The target is a four helix bundle protein from Candidatus Roizmanbacteria, possibly one domain of it: MYRFENLIVWNKSLEVVKKIYLFSEKLNDFALKDQLRRAATSVPINIAEGSGAEKDKEFKRYLYISRKSLFETLACLKIIKLLYKKEDKTIEEKINEVGKLLNGLIKKVKLSV

The starting design is a 73-residue minibinder: SSISFASFNFDDFDFDDDESVLAQMALFGQLADQEIEEADDDEFEALADLAGERMRELFKRVDEIIARREEES

Here is the predicted structure of the unmutated complex.
Amino acid sequence: MYRFENLIVWNKSLEVVKKIYLFSEKLNDFALKDQLRRAATSVPINIAEGSGAEKDKEFKRYLYISRKSLFETLACLKIIKLLYKKEDKTIEEKINEVGKLLNGLIKKVKLSV
Amino acid sequence: SSISFASFNFDDFDFDDDESVLAQMALFGQLADQEIEEADDDEFEALADLAGERMRELFKRVDEIIARREEES
Repeated sequence: MYRFENLIVWNKSLEVVKKIYLFSEKLNDFALKDQLRRAATSVPINIAEGSGAEKDKEFKRYLYISRKSLFETLACLKIIKLLYKKEDKTIEEKINEVGKLLNGLIKKVKLSV
Repeated sequence: SSISFASFNFDDFDFDDDESVLAQMALFGQLADQEIEEADDDEFEALADLAGERMRELFKRVDEIIARREEES
């Protein structure tokens, strides 16, 4: 079992990805759909990439990139609501949960010498 | 590249043209990823915080537009 598979934030981010794929399945704006899905999948990928890093600074960098991707996911959802009046508040709630977990993990990761 | 995510001006976004918004967001994301990855050890946290601030500015702008359109309907 890889280190990141035990991370609550990684598992919760996979739930976001699943919800995003289901939510966007019927979206006809293919460019926005593609950007939304790429942003969502980047969240767990960067957590996993960072967890394999030898240094805490590298781990922290990937966690920040993952957080940026989470913000991009939310931005795409807001734009979909703006343009198509389509939303799912349970996704936004899950994104907020992942954001809190990411910030907690970033705070706990110590800079190594 | 001399282009930075910090130079993004959301007043330039045309929220009635989704291809323009998507292109600008994609560029913002690519620049933020690159700059955080390449930043010095003592700079990358500040850059990450700045990227978050710029995203929150975008969220606020989008929420304002949504609210105006709901009032008009």

The site is mostly helical. The target's L32, F71, A75, I79, L82 and L83 offer nonpolar surface, while its K57, K60, R61, R67 and K68 form a basic stretch around Y64. The binder meets it mainly with two helices. Nothing here was made or assayed, so all structures and outcomes are predictions. Every swap is in the binder, and each mutant is built on and compared with the best design so far.

Q: What does A48V do in helix 2?

A: Predicted binding is sharply reduced. Alanine rests against the target's Y64, whereas the valine mutant cannot be placed reliably on the target. The spot may be too tight for a branched side chain, but no trustworthy contacts are available to check this.

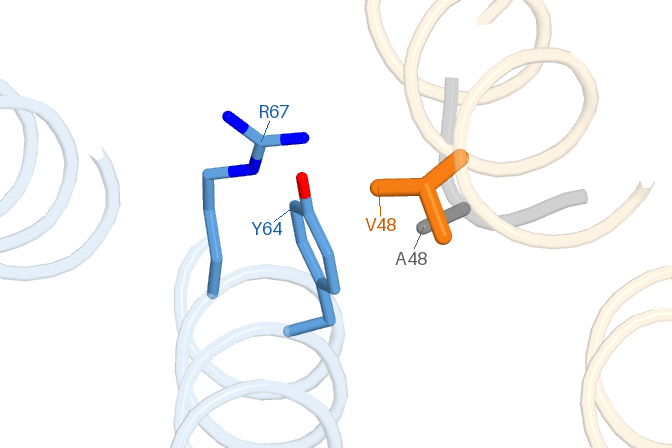
A48V beside the target's Y64 and R67, with the old side chain gray, the new one orange and target residues blue. Each close-up shows one of several predicted models, with close polar atoms joined by dashes; the discussion ignores those that don't recur across predictions.

Q: How does G29F/I36L fare in helix 1?

A: It is predicted to improve binding, and both swaps are kept. Glycine only grazes the target's K68 and E72, while phenylalanine lies against E72 and A75, plausibly filling empty space. Leucine keeps the backbone hydrogen bond to the target's R61 and trades I65 for K68. The credit cannot be divided between the swaps.

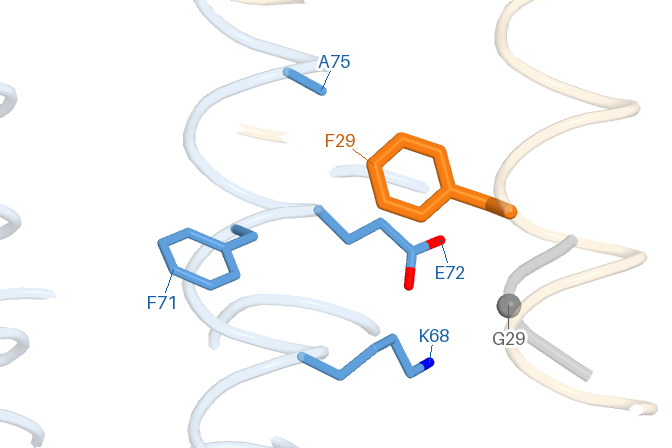
G29F with the target's K68, F71, E72 and A75.

Q: What about F29N?

A: It is expected to hurt. Asparagine still reaches the target's E72 but loses A75, suggesting that a short polar group cannot cover this surface as the ring does.

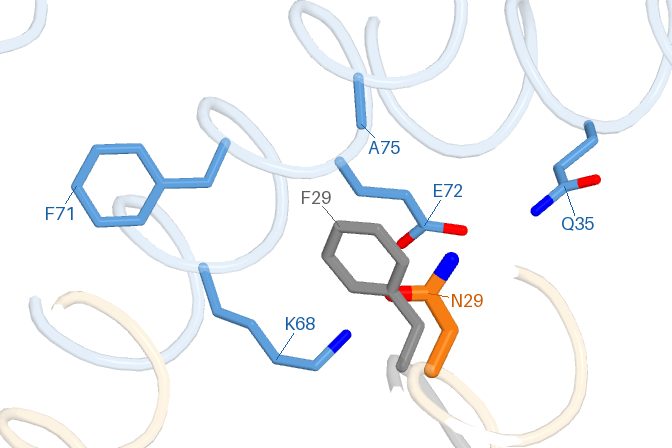
F29N with the target's Q35, K68, F71, E72 and A75.

Q: What comes of A26F/D49E?

A: Predicted binding is improved, and the pair is carried forward. In helix 1, alanine has no lasting contact, but phenylalanine reaches the target's A31, L32 and Q35. In helix 2, the longer glutamate preserves the salt bridge to the target's R67 while also touching and hydrogen bonding to Y64. Either swap could account for the gain.

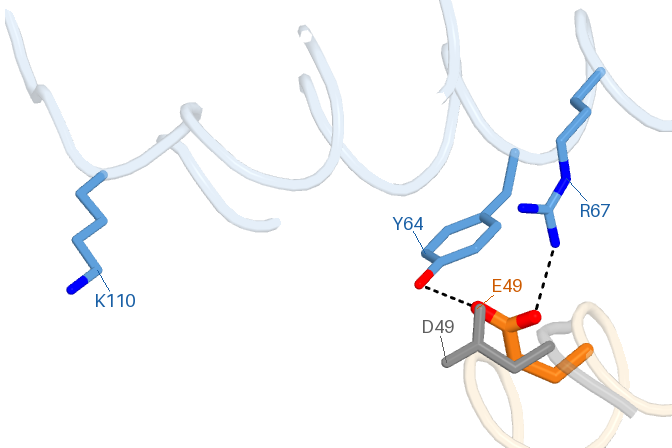
D49E with the target's Y64, R67 and K110.

Q: How does F29Y compare?

A: It is inferior by the score. Phenylalanine now touches the target's Q35, E72, A75 and C76, and tyrosine retains only E72 and A75. The added hydroxyl may be costly to accommodate in this partly nonpolar hollow.

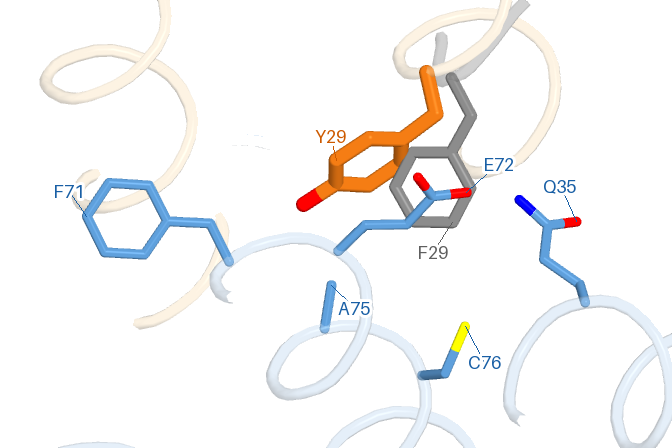
F29Y with the target's Q35, F71, E72, A75 and C76.

Q: What happens with D63W/R69L in helix 2?

A: The pair is predicted to impair binding severely. Tryptophan still leans on the target's K78 but cannot form aspartate's salt bridge. Leucine loses arginine's hydrogen bond to the backbone of the target's L82 and hardly reaches that residue. Both polar losses may matter.

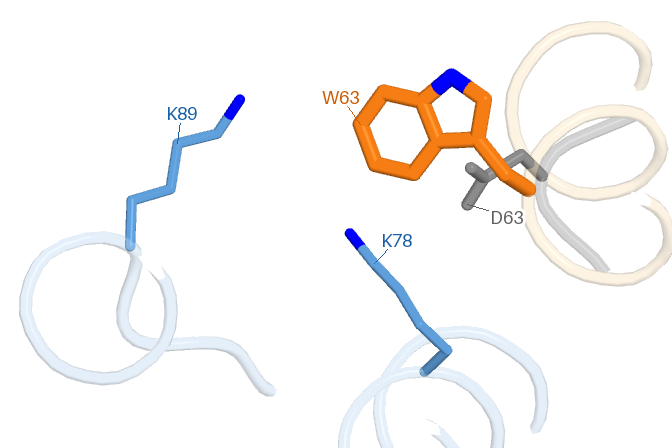
D63W with the target's K78 and K89.

Q: And A48I?

A: Predicted binding is reduced. Isoleucine touches the target's K68 as well as Y64, but the binder's E49 loses its contact and hydrogen bond with Y64. Crowding may be to blame, although size alone does not explain why valine fares worse.

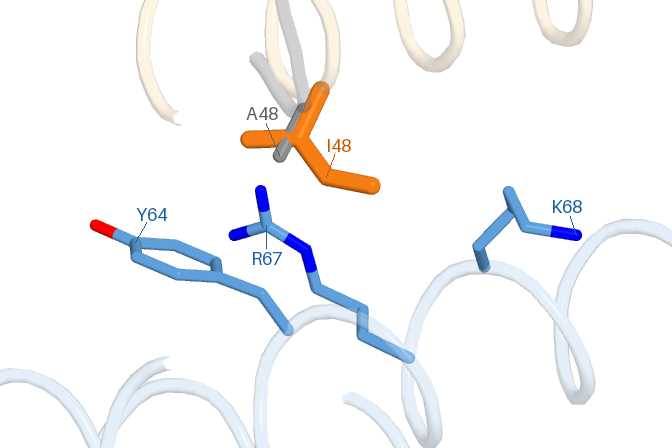
A48I with the target's Y64, R67 and K68.

Q: What is the effect of V21M/L36D in helix 1?

A: This mutant is far inferior by the score. Methionine meets the target's L82 in place of I79. Aspartate replaces leucine's nonpolar contact with the target's K68 by a salt bridge, and its backbone hydrogen bonds to R61. Stripping water from the new charge may cost more than these links repay, but neither swap is tested alone.

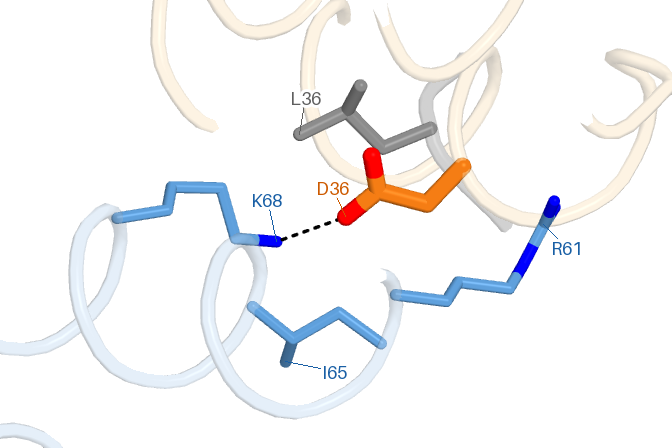
L36D with the target's R61, I65 and K68.

Q: What does L22V do in helix 1?

A: Predicted binding is essentially unchanged, and leucine stays. Valine keeps the target's L83 and gives up L32, so that contact appears dispensable here.

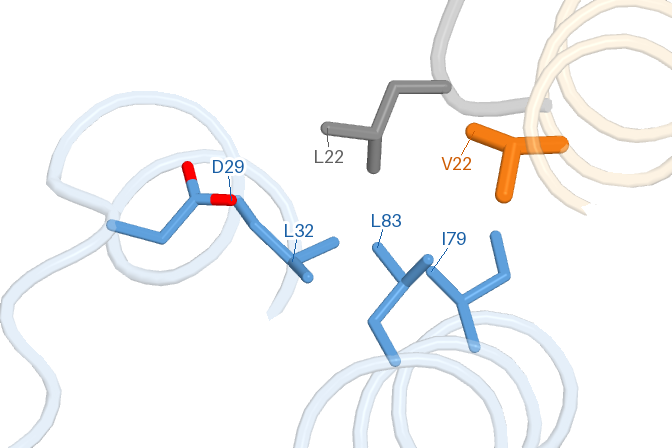
L22V with the target's D29, L32, I79 and L83.

Q: How does A39R fare in the loop between the helices?

A: It is expected to hurt. Alanine's backbone hydrogen bond to the target's R61 disappears, and the salt bridge to the target's K57 passes from the binder's D41 to D42. A positive charge probably sits poorly near this basic stretch.

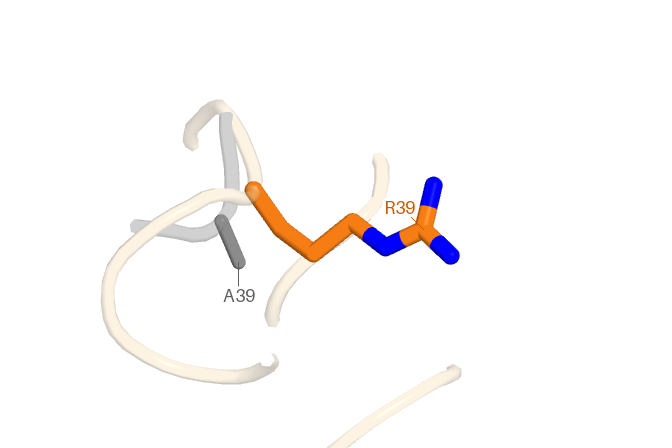
A39R, with no target residue near enough to be drawn.

Q: What about M55F in helix 2?

A: Predicted binding is greatly improved, and the swap is kept. Methionine touches the target's F71 and E72, and phenylalanine adds A75. A broad, rigid ring probably fits beside the target's aromatic F71 better than a flexible chain does.

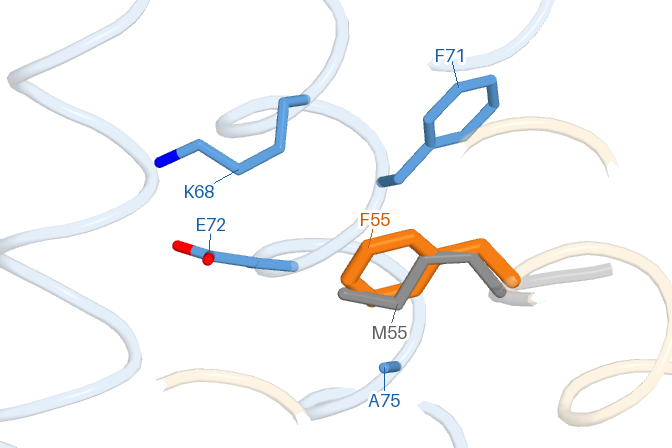
M55F with the target's K68, F71, E72 and A75.

Q: What comes of A48L/E70S?

A: It is expected to hurt badly. Leucine touches the target's Y64, as alanine does, but the binder's A39 loses its backbone hydrogen bond to the target's R61. Near the binder's C-terminus, serine drops glutamate's faint contact with the target's K81. The other swaps at 48 make leucine the likelier cause, though serine may contribute.

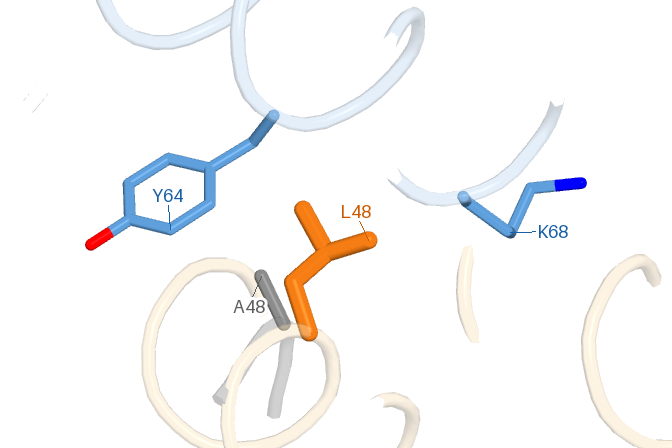
A48L with the target's Y64 and K68.

Q: How does F59A compare in helix 2?

A: It is predicted to impair binding. The ring spans the target's F71, L74, A75 and K78, while alanine reaches only L74 and A75. The binder's V21, M25 and F29 also lose contacts, suggesting that this ring helps seat helix 1 too.

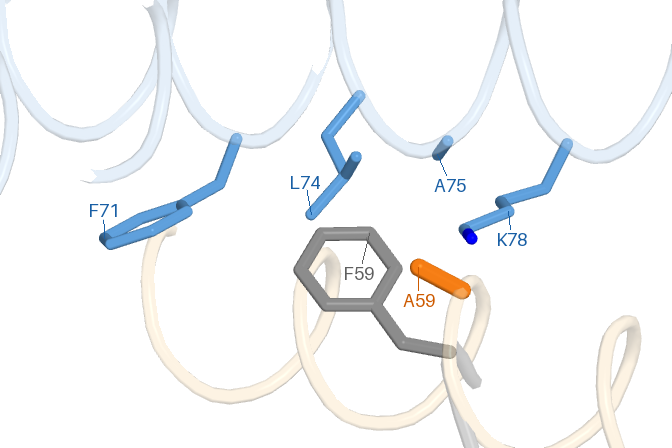
F59A with the target's F71, L74, A75 and K78.

Q: What happens with F29Y/E45I?

A: Predicted binding is strongly reduced. Tyrosine this time keeps the ring's contacts and hydrogen bonds to the backbone of the target's C76. In helix 2, isoleucine stays against the target's Y64 but forfeits the salt bridge to K60. Tyrosine was already unfavorable alone, and the lost charge pair may add to the cost.

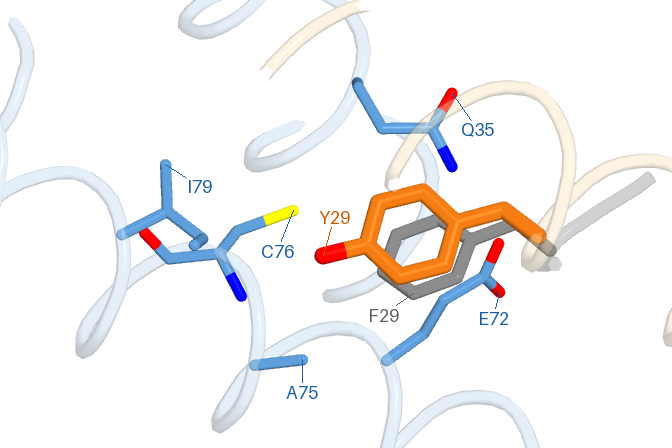
F29Y with the target's Q35, E72, A75, C76 and I79.

Q: And E37G/E45D?

A: The pair leaves predicted binding about the same and is not kept. Glycine, late in helix 1, removes only a glancing contact with the target's R61. Aspartate maintains both the Y64 contact and the K60 salt bridge on the target, so either acid seems to serve at 45.

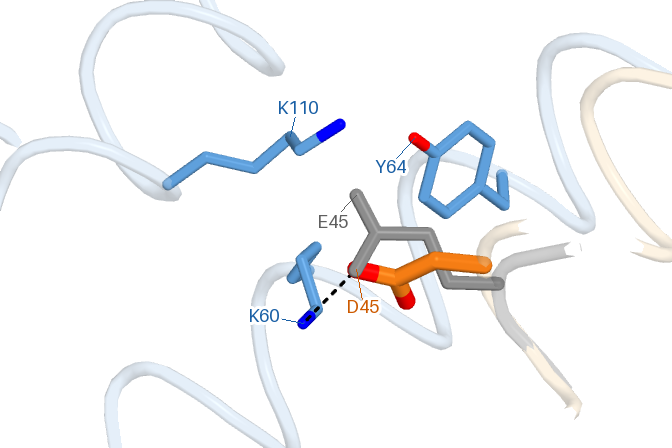
E45D with the target's K60, Y64 and K110.

Q: What is the effect of L22W/E37R?

A: The mutant is inferior by the score. Tryptophan exchanges the target's L83 for A31, while the binder's F26 loses that same A31 and its M25 loses the target's C76. Arginine, like glutamate, only brushes the target's R61, but brings a like charge. Crowding, repulsion or both could be responsible.

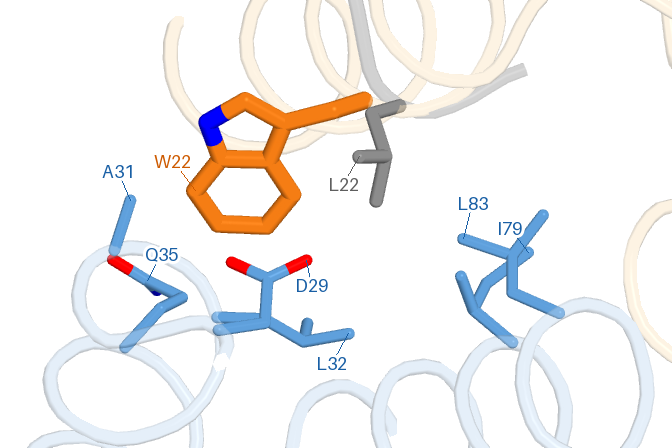
L22W with the target's D29, A31, L32, Q35, I79 and L83.

Q: What does L22T do?

A: It is expected to help, and it is kept. Leucine presses on the target's L32 and L83, whereas threonine only skims these, D29 and I79. The binder's V21 gains the target's L83, and its F15 loses the target's L82. A small polar group may suit this edge, but the contacts do not clearly explain why threonine outdoes the similarly sized valine.

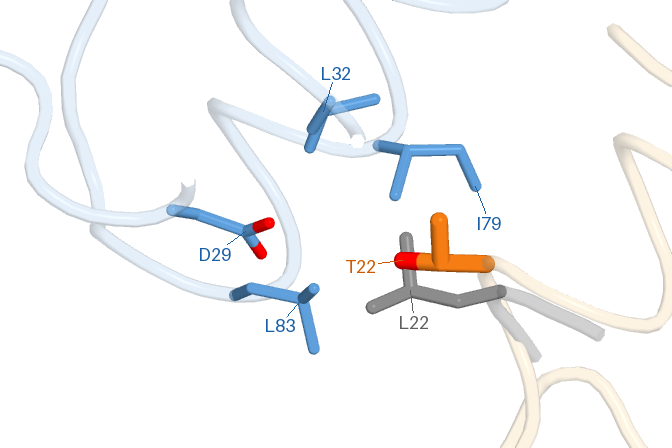
L22T with the target's D29, L32, I79 and L83.

The best design overall, L22T/A26F/G29F/I36L/D49E/M55F, is far superior to the start by the score and has a confidently modelled interface: SSISFASFNFDDFDFDDDESVTAQMFLFFQLADQELEEADDDEFEALAELAGERFRELFKRVDEIIARREEES

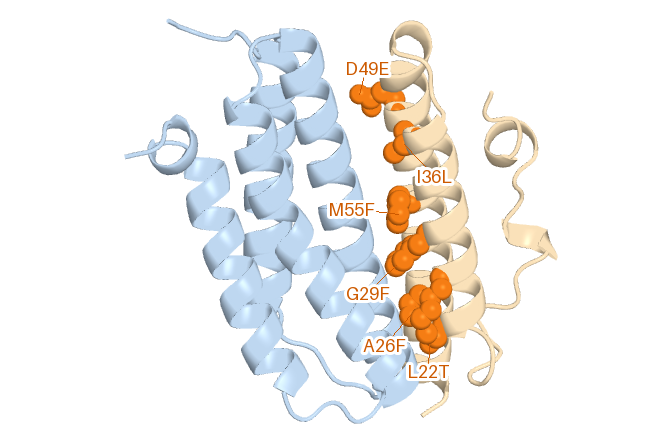
The whole final complex, with the target pale blue, the binder pale orange and side chains that differ from the start as orange spheres.

The predictions favor phenylalanines at binder positions 29, 55 and 59, gathered around the target's A75, with the latter two also against F71. F26 and L36 extend the nonpolar contact, though each arrived with another swap. The binder's V21, M25, V62, I65 and I66 cover the target's surface around I79 and L82.

Around this core, the models favor acids facing the target's basic residues: binder D41 with R61, either acid at 45 with K60, E49 with R67 and D63 with K78. Alanine is preferred at binder positions 39 and 48, and threonine at 22. The predictions argue against larger side chains at 48, asparagine or tyrosine at 29, alanine at 59 and arginine at 39. On the less certain evidence of paired swaps, they also disfavor aspartate at 36, tryptophan at 22 and nonpolar replacements at 45, 63 or 69.